# Substitutions in a nanobody designed against monooxygenase YcnE

The target is monooxygenase YcnE from Pseudomonadota.

Target sequence: MIYVVATLTIKPETRAEFIAAATACIKETRKEPGNIAYDLHESVTDHSKMVFVEQWENAEALVPHRTAEHMKTFGRVAVKCMVAPPRIEVITPDKVDVR

Starting nanobody (VHH), numbered sequentially rather than by an antibody scheme: EVQLVESGGGLVQPGGSLRLSCAASGFTFDGYTMYWVRQAPGKGLEWVATIYIYEFYKYYVDSVKGRFTISRDNAKKSLYLQMNSLRAEDTAVYYCAREAEGSRPPPITVGAVDYRGQGTLVTVSS

Here is the predicted structure of the unmutated complex.
Amino acid sequence: MIYVVATLTIKPETRAEFIAAATACIKETRKEPGNIAYDLHESVTDHSKMVFVEQWENAEALVPHRTAEHMKTFGRVAVKCMVAPPRIEVITPDKVDVR
Amino acid sequence: EVQLVESGGGLVQPGGSLRLSCAASGFTFDGYTMYWVRQAPGKGLEWVATIYIYEFYKYYVDSVKGRFTISRDNAKKSLYLQMNSLRAEDTAVYYCAREAEGSRPPPITVGAVDYRGQGTLVTVSS
């Protein structure tokens, strides 16, 4: 089980374009073998902050994702929308306890 | 174990171009953010460029923007730096470097690397 948290800061004027590109990317990513969950969240206290929260079966599942065509398509839009480099956290949890 | 081997340096005239390569081995290359850093004669290390695990995230020091392009080929475990419109101030030993495991690097700095190669010398002179 791998979690990924990717935090992006978006130019306010590009919000609609960014969300549209992210939505298309989410649809394709959810079809990838080994993707468990993949969604974009907007911070309620800072609407420029967008966070992908992802779950993957293992690290091997992430290998084809990094170069997938839908990721490249998203990347071309995302880099124009962002004001700063992303923070990408790849997390190998010791334990996940679902309640 | 972890090895990074730079190549492609040389003597070039101002306005010329060079392409640097870095062959990586001993680790899962596509899982790491990679850097180019350089050291000019008598100077400290300077960050030049970063490429993230998602290769469309690329960042450069201001002095090379528009002239240098970082790229990676995960299948070949290789990192590249295309250097165009070279200037005398680009003269340096160029190093390929890997993000330190477990680091939380802030915006683009040199301080979060754990391995770098032996370097390749670029001399820009008439």
């Amino acid at each position: 089980m791998i979690y990924v948290v990717a935090t992006l800061t978006i130019k306010p004027e590009t919000r609609a374009e960014f969300i549209a590109a992210a939505t298309a990317c989410i649809k394709e990513t959810r079809k990838e073998p080994g993707n468990i969950a993949y969604d974009l969240h907007e911070s309620v206290t800072d609407h420029s902050k967008m966070v992908f929260v992802e779950q993957w079966e293992n690290a091997e599942a992430l290998v084809p994702h990094r170069t997938a065509e839908h990721m490249k398509t998203f990347g071309r839009v995302a880099v124009k929308c962002m004001v700063a480099p992303p923070r990408i956290e790849v997390i190998t949890p010791d334990k996940v306890d679902v309640r | 174990e972890v090895q990074l081997v730079e190549s492609g340096g040389g003597l070039v005239q101002p306005g010329g171009s060079l392409r640097l390569s870095c062959a990586a081995s001993g680790f899962t290359f596509d899982g790491y953010t990679m850097y180019w850093v350089r050291q000019a004669p008598g100077k400290g290390l300077e960050w030049v460029a970063t490429i993230y695990i998602y290769e469309f995230y690329k960042y450069y020091v201001d002095s090379v923007k528009g002239r240098f392009t970082i790229s990676r080929d995960n299948a070949k475990k290789s990192l590249y730096l295309q250097m165009n419109s070279l200037r005398a101030e680009d003269t340096a030993v160029y190093y390929c470097a890997r993000e330190a495991e477990g680091s939380r690097p802030p915006p683009i700095t040199v301080g979060a690397v754990d391995y770098r190669g032996q370097g390749t010398l670029v001399t820009v002179s008439s």

All structures and binding outcomes here are a model's predictions, not measurements.

## 1. I53E and Y59V

With I53E and Y59V in CDR2, the nanobody is predicted to bind far worse than the starting design, which remains the current lead. Binder I53 only grazes target R66 and I88, while Y59 rests against target P85 and P86. The variant cannot be placed reliably. Losing an aromatic ring beside the prolines may be costly, but so may the new charge.

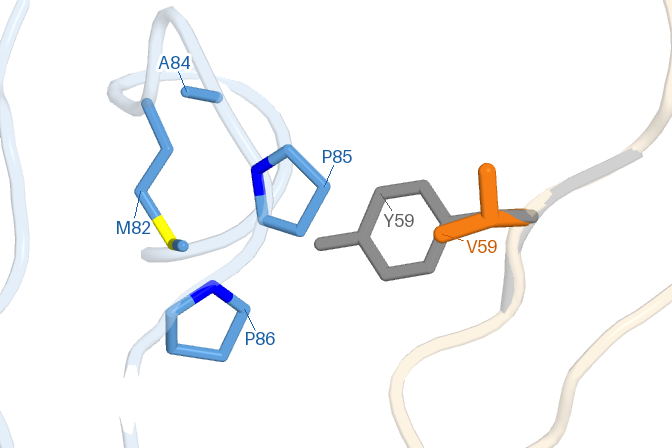
Y59V laid onto the earlier pose, with the old side chain gray, the new one orange and target M82, A84, P85 and P86 blue. Only one of the repeated predictions is pictured each time, with dashes for its possible hydrogen bonds; the discussion ignores those that don't recur across predictions.

## 2. Y57W

Y57W is expected to hurt binding severely. In CDR2, Y57 sits among target V79, M82, P86 and I88, and with tryptophan there is no dependable pose. This hydrophobic patch suits an aromatic side chain, but it may lack room for the larger indole.

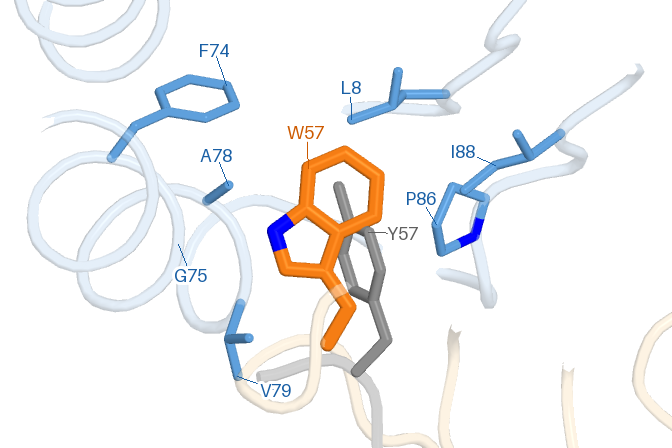
Y57W among target residues including V79, P86 and I88.

## 3. G31D and Y57F

Pairing G31D in CDR1 with Y57F is predicted to weaken binding greatly. Binder G31 makes marginal contact with target R66, and Y57 occupies the hydrophobic patch. No convincing complex emerges, so the contacts cannot show whether the added aspartate or the missing hydroxyl is responsible.

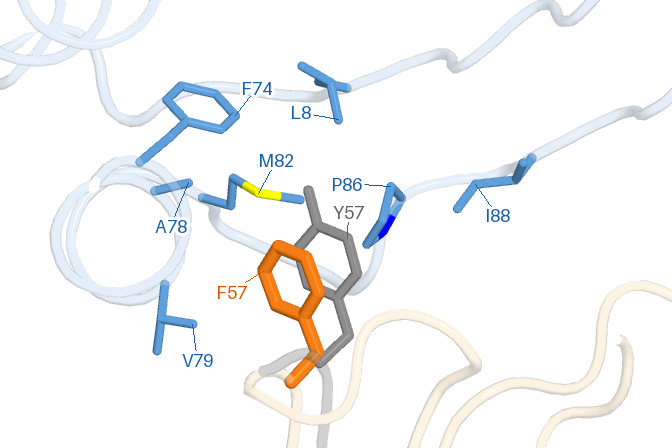
Y57F with target neighbors including V79, M82, P86 and I88.

## 4. G31Q

On its own, G31Q gives a variant predicted to bind much worse. The glycine just brushes target R66, and glutamine leaves the pose uncertain. Position 31 may have little space for a side chain, or CDR1 may rely on a backbone shape that glycine adopts easily.

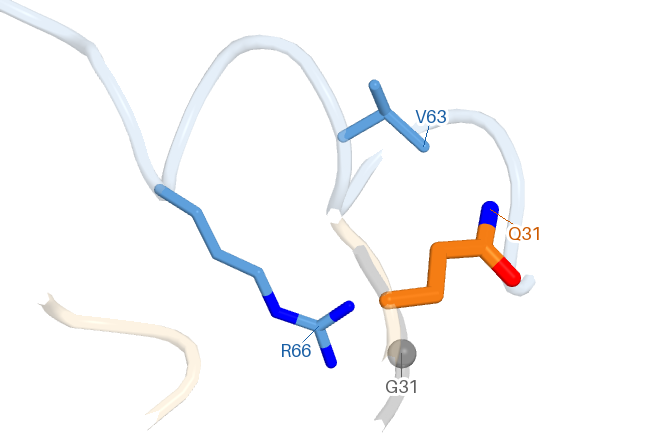
G31Q beside target V63 and R66.

## 5. Y59H and R104I

Y59H together with R104I in CDR3 is expected to hurt binding. The nanobody takes a different pose. Where Y59 lay against target P85 and P86, H59 hydrogen-bonds to the backbone of target V79 and M82 and contacts M82 through P85. Isoleucine removes the positive charge close to target R87, but only skims P86, R87 and I88. The new hydrogen bonds apparently do not make up for what is lost.

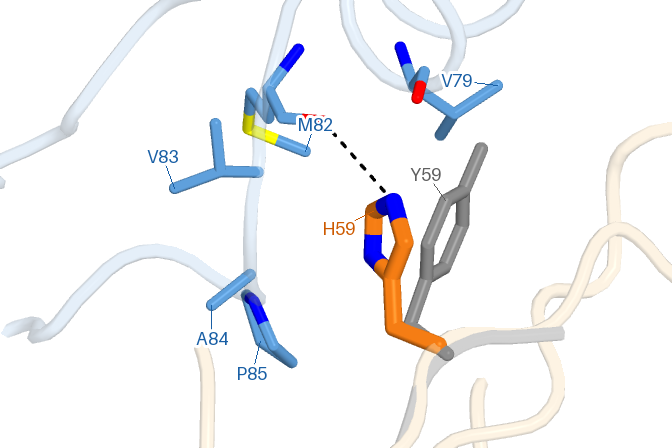
Y59H near target V79 and M82 through P85, with the old binder laid onto the new pose.

## 6. D30R and F56Q

The variant carrying D30R and F56Q is predicted to bind far worse. In CDR1, D30 forms a salt bridge and a backbone hydrogen bond with target R66, while F56 in CDR2 covers target M71 and G75. The new pose is unreliable. Repulsion from R66 and the loss of a hydrophobic ring are both plausible causes.

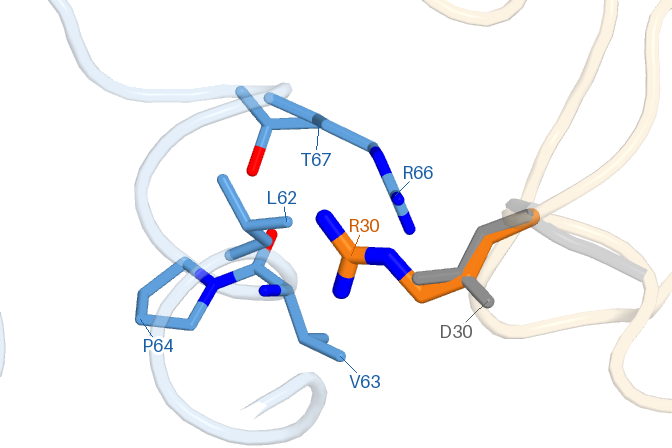
D30R laid onto the earlier pose, near target residues including V63 and R66.

## 7. D30S and Y57F

D30S with Y57F is predicted to strengthen binding, and this variant becomes the current lead. S30 gives up the salt bridge to target R66 but keeps the backbone hydrogen bond, and binder I53 now leans on R66. F57 retains the contacts with target V79, M82, P86 and I88. A ring without a hydroxyl may suit that nonpolar patch better, though neither substitution can be credited alone.

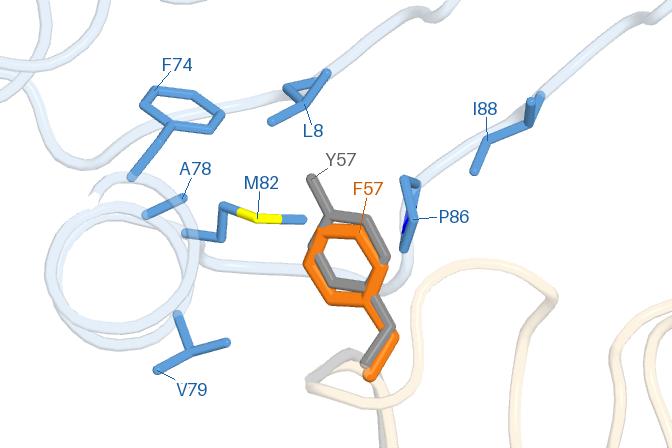
Y57F surrounded by target residues including V79, M82, P86 and I88.

## 8. G31L and Y59W

Adding G31L and Y59W to the current lead is expected to hurt binding badly. L31 reaches target A59 and L62, and W59 extends the tyrosine's P85 contact to target V83 and A84. Binder Y52 and F57 gain contacts with target I88 and L8, respectively, while I53 trades its packing against target R66 for a backbone hydrogen bond. These mostly added contacts do not explain the loss.

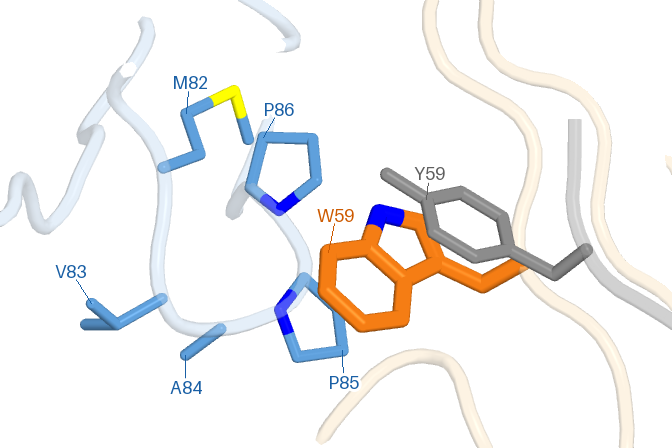
Y59W alongside target M82 through P86.

## 9. Y52F and R104Y

Y52F in CDR2 and R104Y are together predicted to weaken binding. F52 keeps the contact with target P86 and adds I88. In the current lead, R104 lies against the like-charged target R87 but also forms a salt bridge with target E89. Y104 keeps only the R87 packing. Losing a charge pair without replacing it may be the cost, although Y52F could contribute.

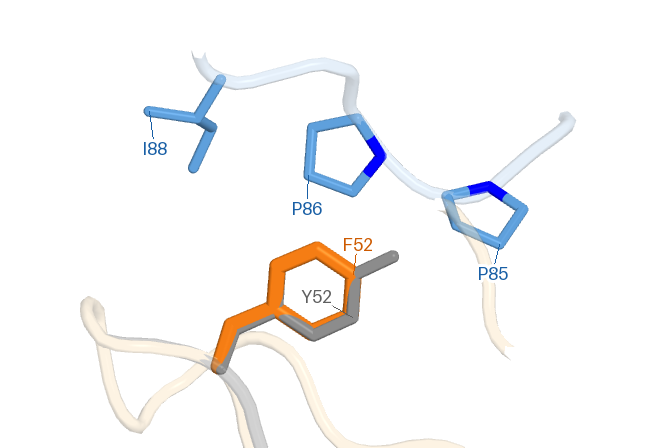
Y52F next to target P85, P86 and I88.

## 10. F56P and Y59K

Combining F56P and Y59K is expected to hurt binding greatly. F56 normally meets target M71 and G75, and Y59 meets target P85. Without these two rings the model finds no trustworthy pose. Proline may also distort CDR2, and lysine brings a charge to a largely nonpolar surface.

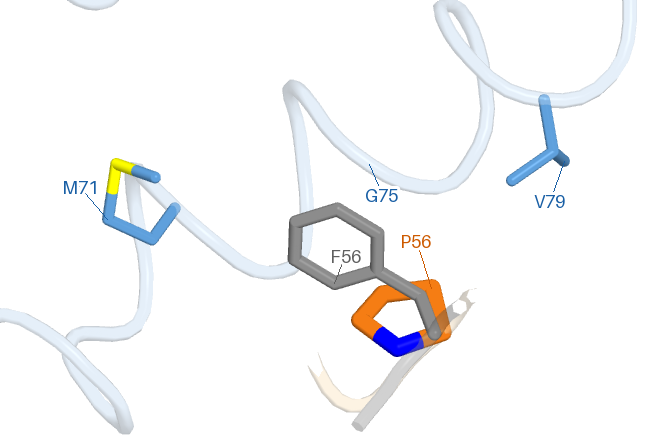
F56P laid onto the earlier pose, with target M71, G75 and V79.

## 11. S30G

With S30G, the nanobody is predicted to bind far worse. Serine and glycine both make the backbone hydrogen bond to target R66, so the contacts offer no explanation. One possibility is that a second glycine beside binder G31 makes CDR1 too flexible.

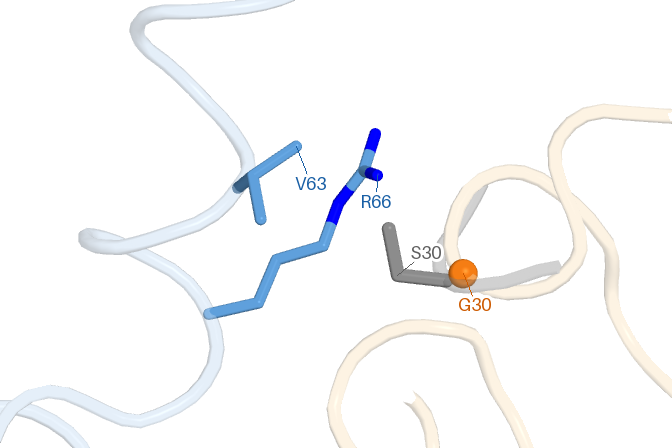
S30G near target V63 and R66.

## 12. I53Q and R104H

I53Q plus R104H is predicted to weaken binding sharply. Q53 stays against target R66 but loses I88, and binder S30 loses its backbone hydrogen bond to R66. H104 hardly reaches target R87 and lacks the arginine's salt bridge to E89. Contacts erode in all three CDRs, and either substitution could be responsible for the decline.

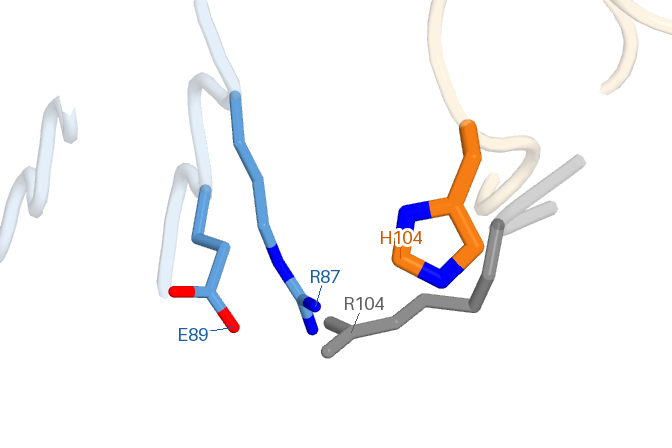
R104H with target R87 and E89.

## 13. G31D and F57Y

G31D with the reversion F57Y yields a nanobody predicted to bind much worse. In the current lead, G31 sits at the edge of target R66 and F57 fills the hydrophobic patch, whereas the variant has no reliable pose. G31D has now fared poorly with either ring at 57, which, together with G31Q, suggests a preference for glycine at 31.

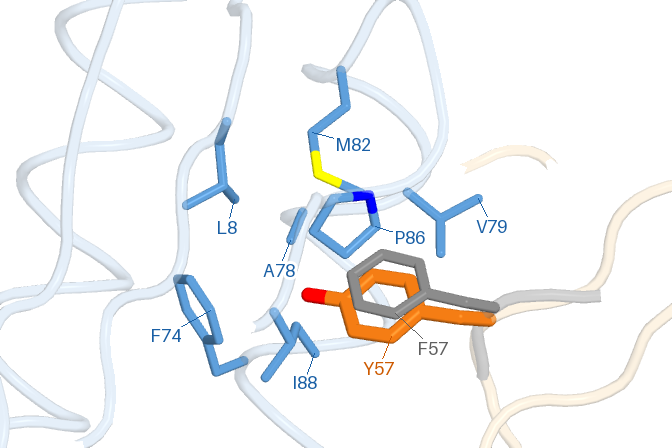
F57Y amid target residues including V79, M82, P86 and I88.

## 14. Y54D

Y54D in CDR2 is expected to hurt binding severely. The tyrosine nestles against target H65, R66, M71 and I88, bridging helix and strand residues, and the aspartate variant cannot be positioned with confidence. A short carboxylate probably cannot replace that broad ring surface, even with a positive arginine nearby.

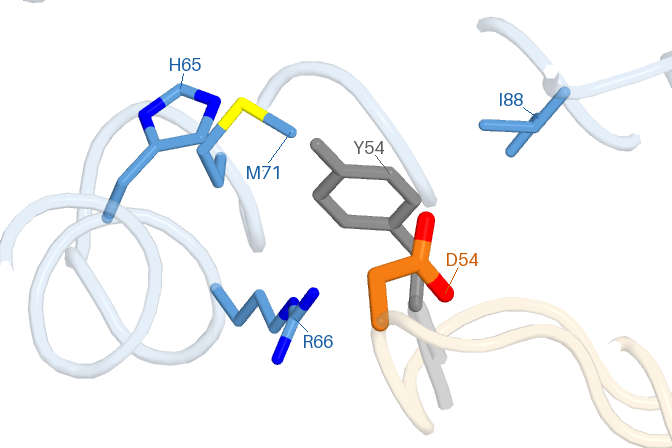
Y54D with target H65, R66, M71 and I88.

## 15. I53T and E99Q

The variant with I53T and the CDR3 substitution E99Q is predicted to bind better, and both are carried into the current lead. T53 remains against target R66 but gives up the isoleucine's contact with I88. Neither E99 nor Q99 touches the target consistently. The contacts do not account for the gain, which might come from a smaller polar residue beside R66 or from an indirect effect on CDR3.

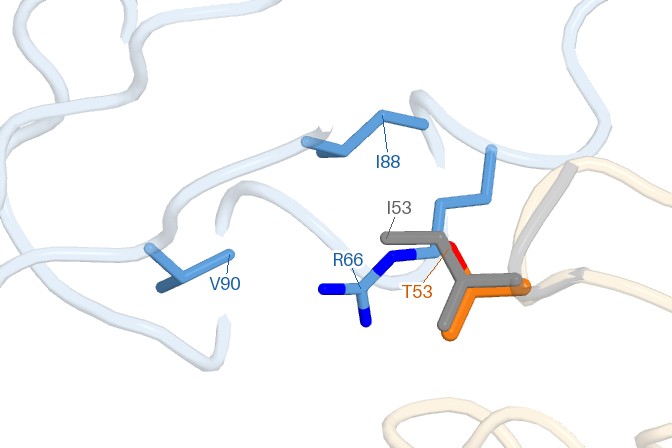
I53T near target R66, I88 and V90.

## 16. I108Y

I108Y in CDR3 is predicted to leave binding about the same and is not kept. The isoleucine has no stable target contact, whereas tyrosine reaches target P85. Binder Y52 also picks up P85, but F57 loses target I88, so the gains and the loss may offset each other.

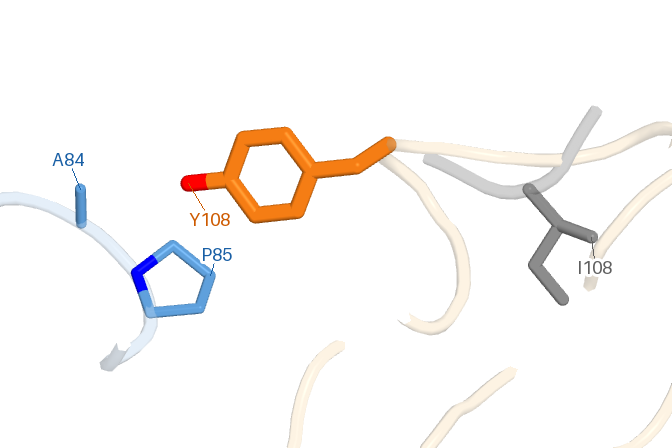
I108Y beside target A84 and P85, with the old binder laid onto the new pose.

## 17. Y52F and G111D

Y52F with G111D in CDR3 is expected neither to help nor to hurt appreciably, so the current lead stands. F52 loses the tyrosine's hydrogen bond to the backbone of target P86, but keeps the ring contact and adds P85. Position 111 has no lasting target contact before or after. The hydroxyl at 52 appears dispensable, at least in this pairing.

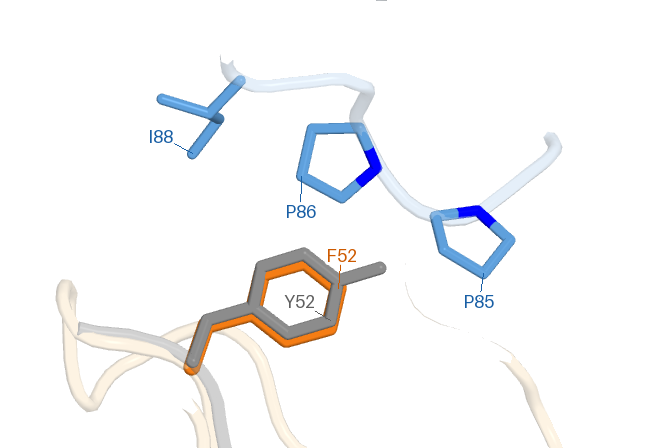
Y52F alongside target P85, P86 and I88.

## 18. R104D

R104D is predicted to strengthen binding and joins the current lead. The arginine held a positive charge against target R87, and aspartate turns that encounter into a salt bridge. Other contacts follow: binder P105 settles against target R87, Y52 reaches target I88, and T53 hydrogen-bonds to target R66. Since this is the only substitution, charge complementarity is a likely source of the gain.

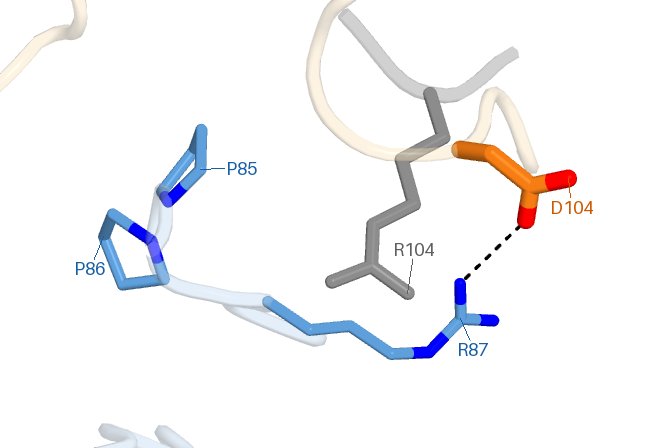
R104D with target P85, P86 and R87.

## 19. S30V

Predicted binding is essentially unchanged by S30V, which is not carried forward. In the current lead, S30 only lightly touches target V63 and R66, while valine makes a hydrophobic contact with V63. The position tolerates this small branched side chain, but the added contact seems to be worth little.

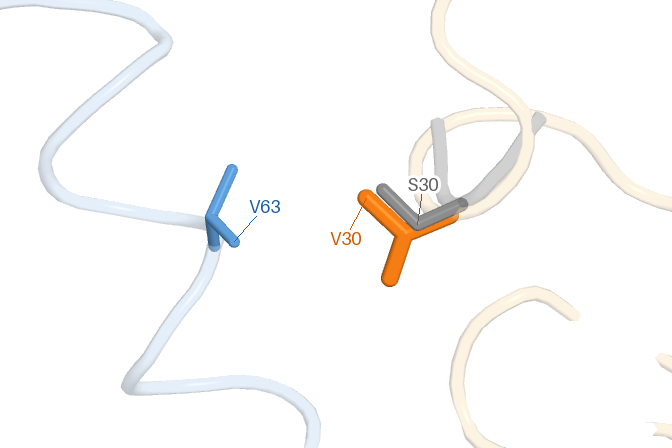
S30V next to target V63.

## The final design and what YcnE favors

The best design is variant 18, which carries D30S, I53T, Y57F, E99Q and R104D. It is predicted to bind far better than the starting nanobody, and its interface is modelled with confidence.

Final sequence: EVQLVESGGGLVQPGGSLRLSCAASGFTFSGYTMYWVRQAPGKGLEWVATIYTYEFFKYYVDSVKGRFTISRDNAKKSLYLQMNSLRAEDTAVYYCARQAEGSDPPPITVGAVDYRGQGTLVTVSS

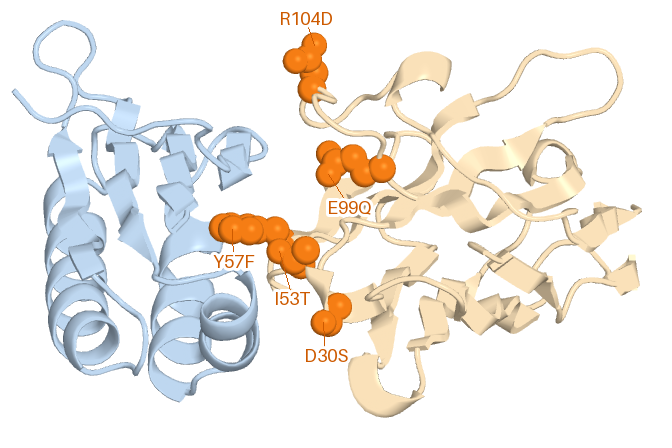
The final complex, with the target pale blue, the binder pale orange and the side chains that differ from the start as orange spheres.

The predictions favor an aromatic CDR2 spread across the target's mostly nonpolar surface. Binder Y54 covers target H65, R66, M71 and I88, and F56 lies over target M71, G75 and V79. F57 fits among target V79, M82, P86 and I88. Binder Y52 and Y59 engage the stretch around target P85 and P86, and phenylalanine appears tolerable at 52.

Around this core, the predictions favor polar partners for the target's arginines: aspartate at binder 104 for R87, and threonine at 53 for R66. The threonine arrived with Q99, so their contributions are not separated. Binder P105 and P106 add packing against target R87 and P85, respectively. In CDR1, the favored pattern is serine or valine at 30 followed by glycine at 31.

Single substitutions argue against glycine at 30, glutamine at 31, aspartate at 54 and tryptophan at 57. Replacing F56 or Y59, or putting an uncharged residue at 104, also looks unfavorable, though that evidence comes only from paired substitutions. Extra contacts from bulkier side chains are not in themselves a sign of better predicted binding.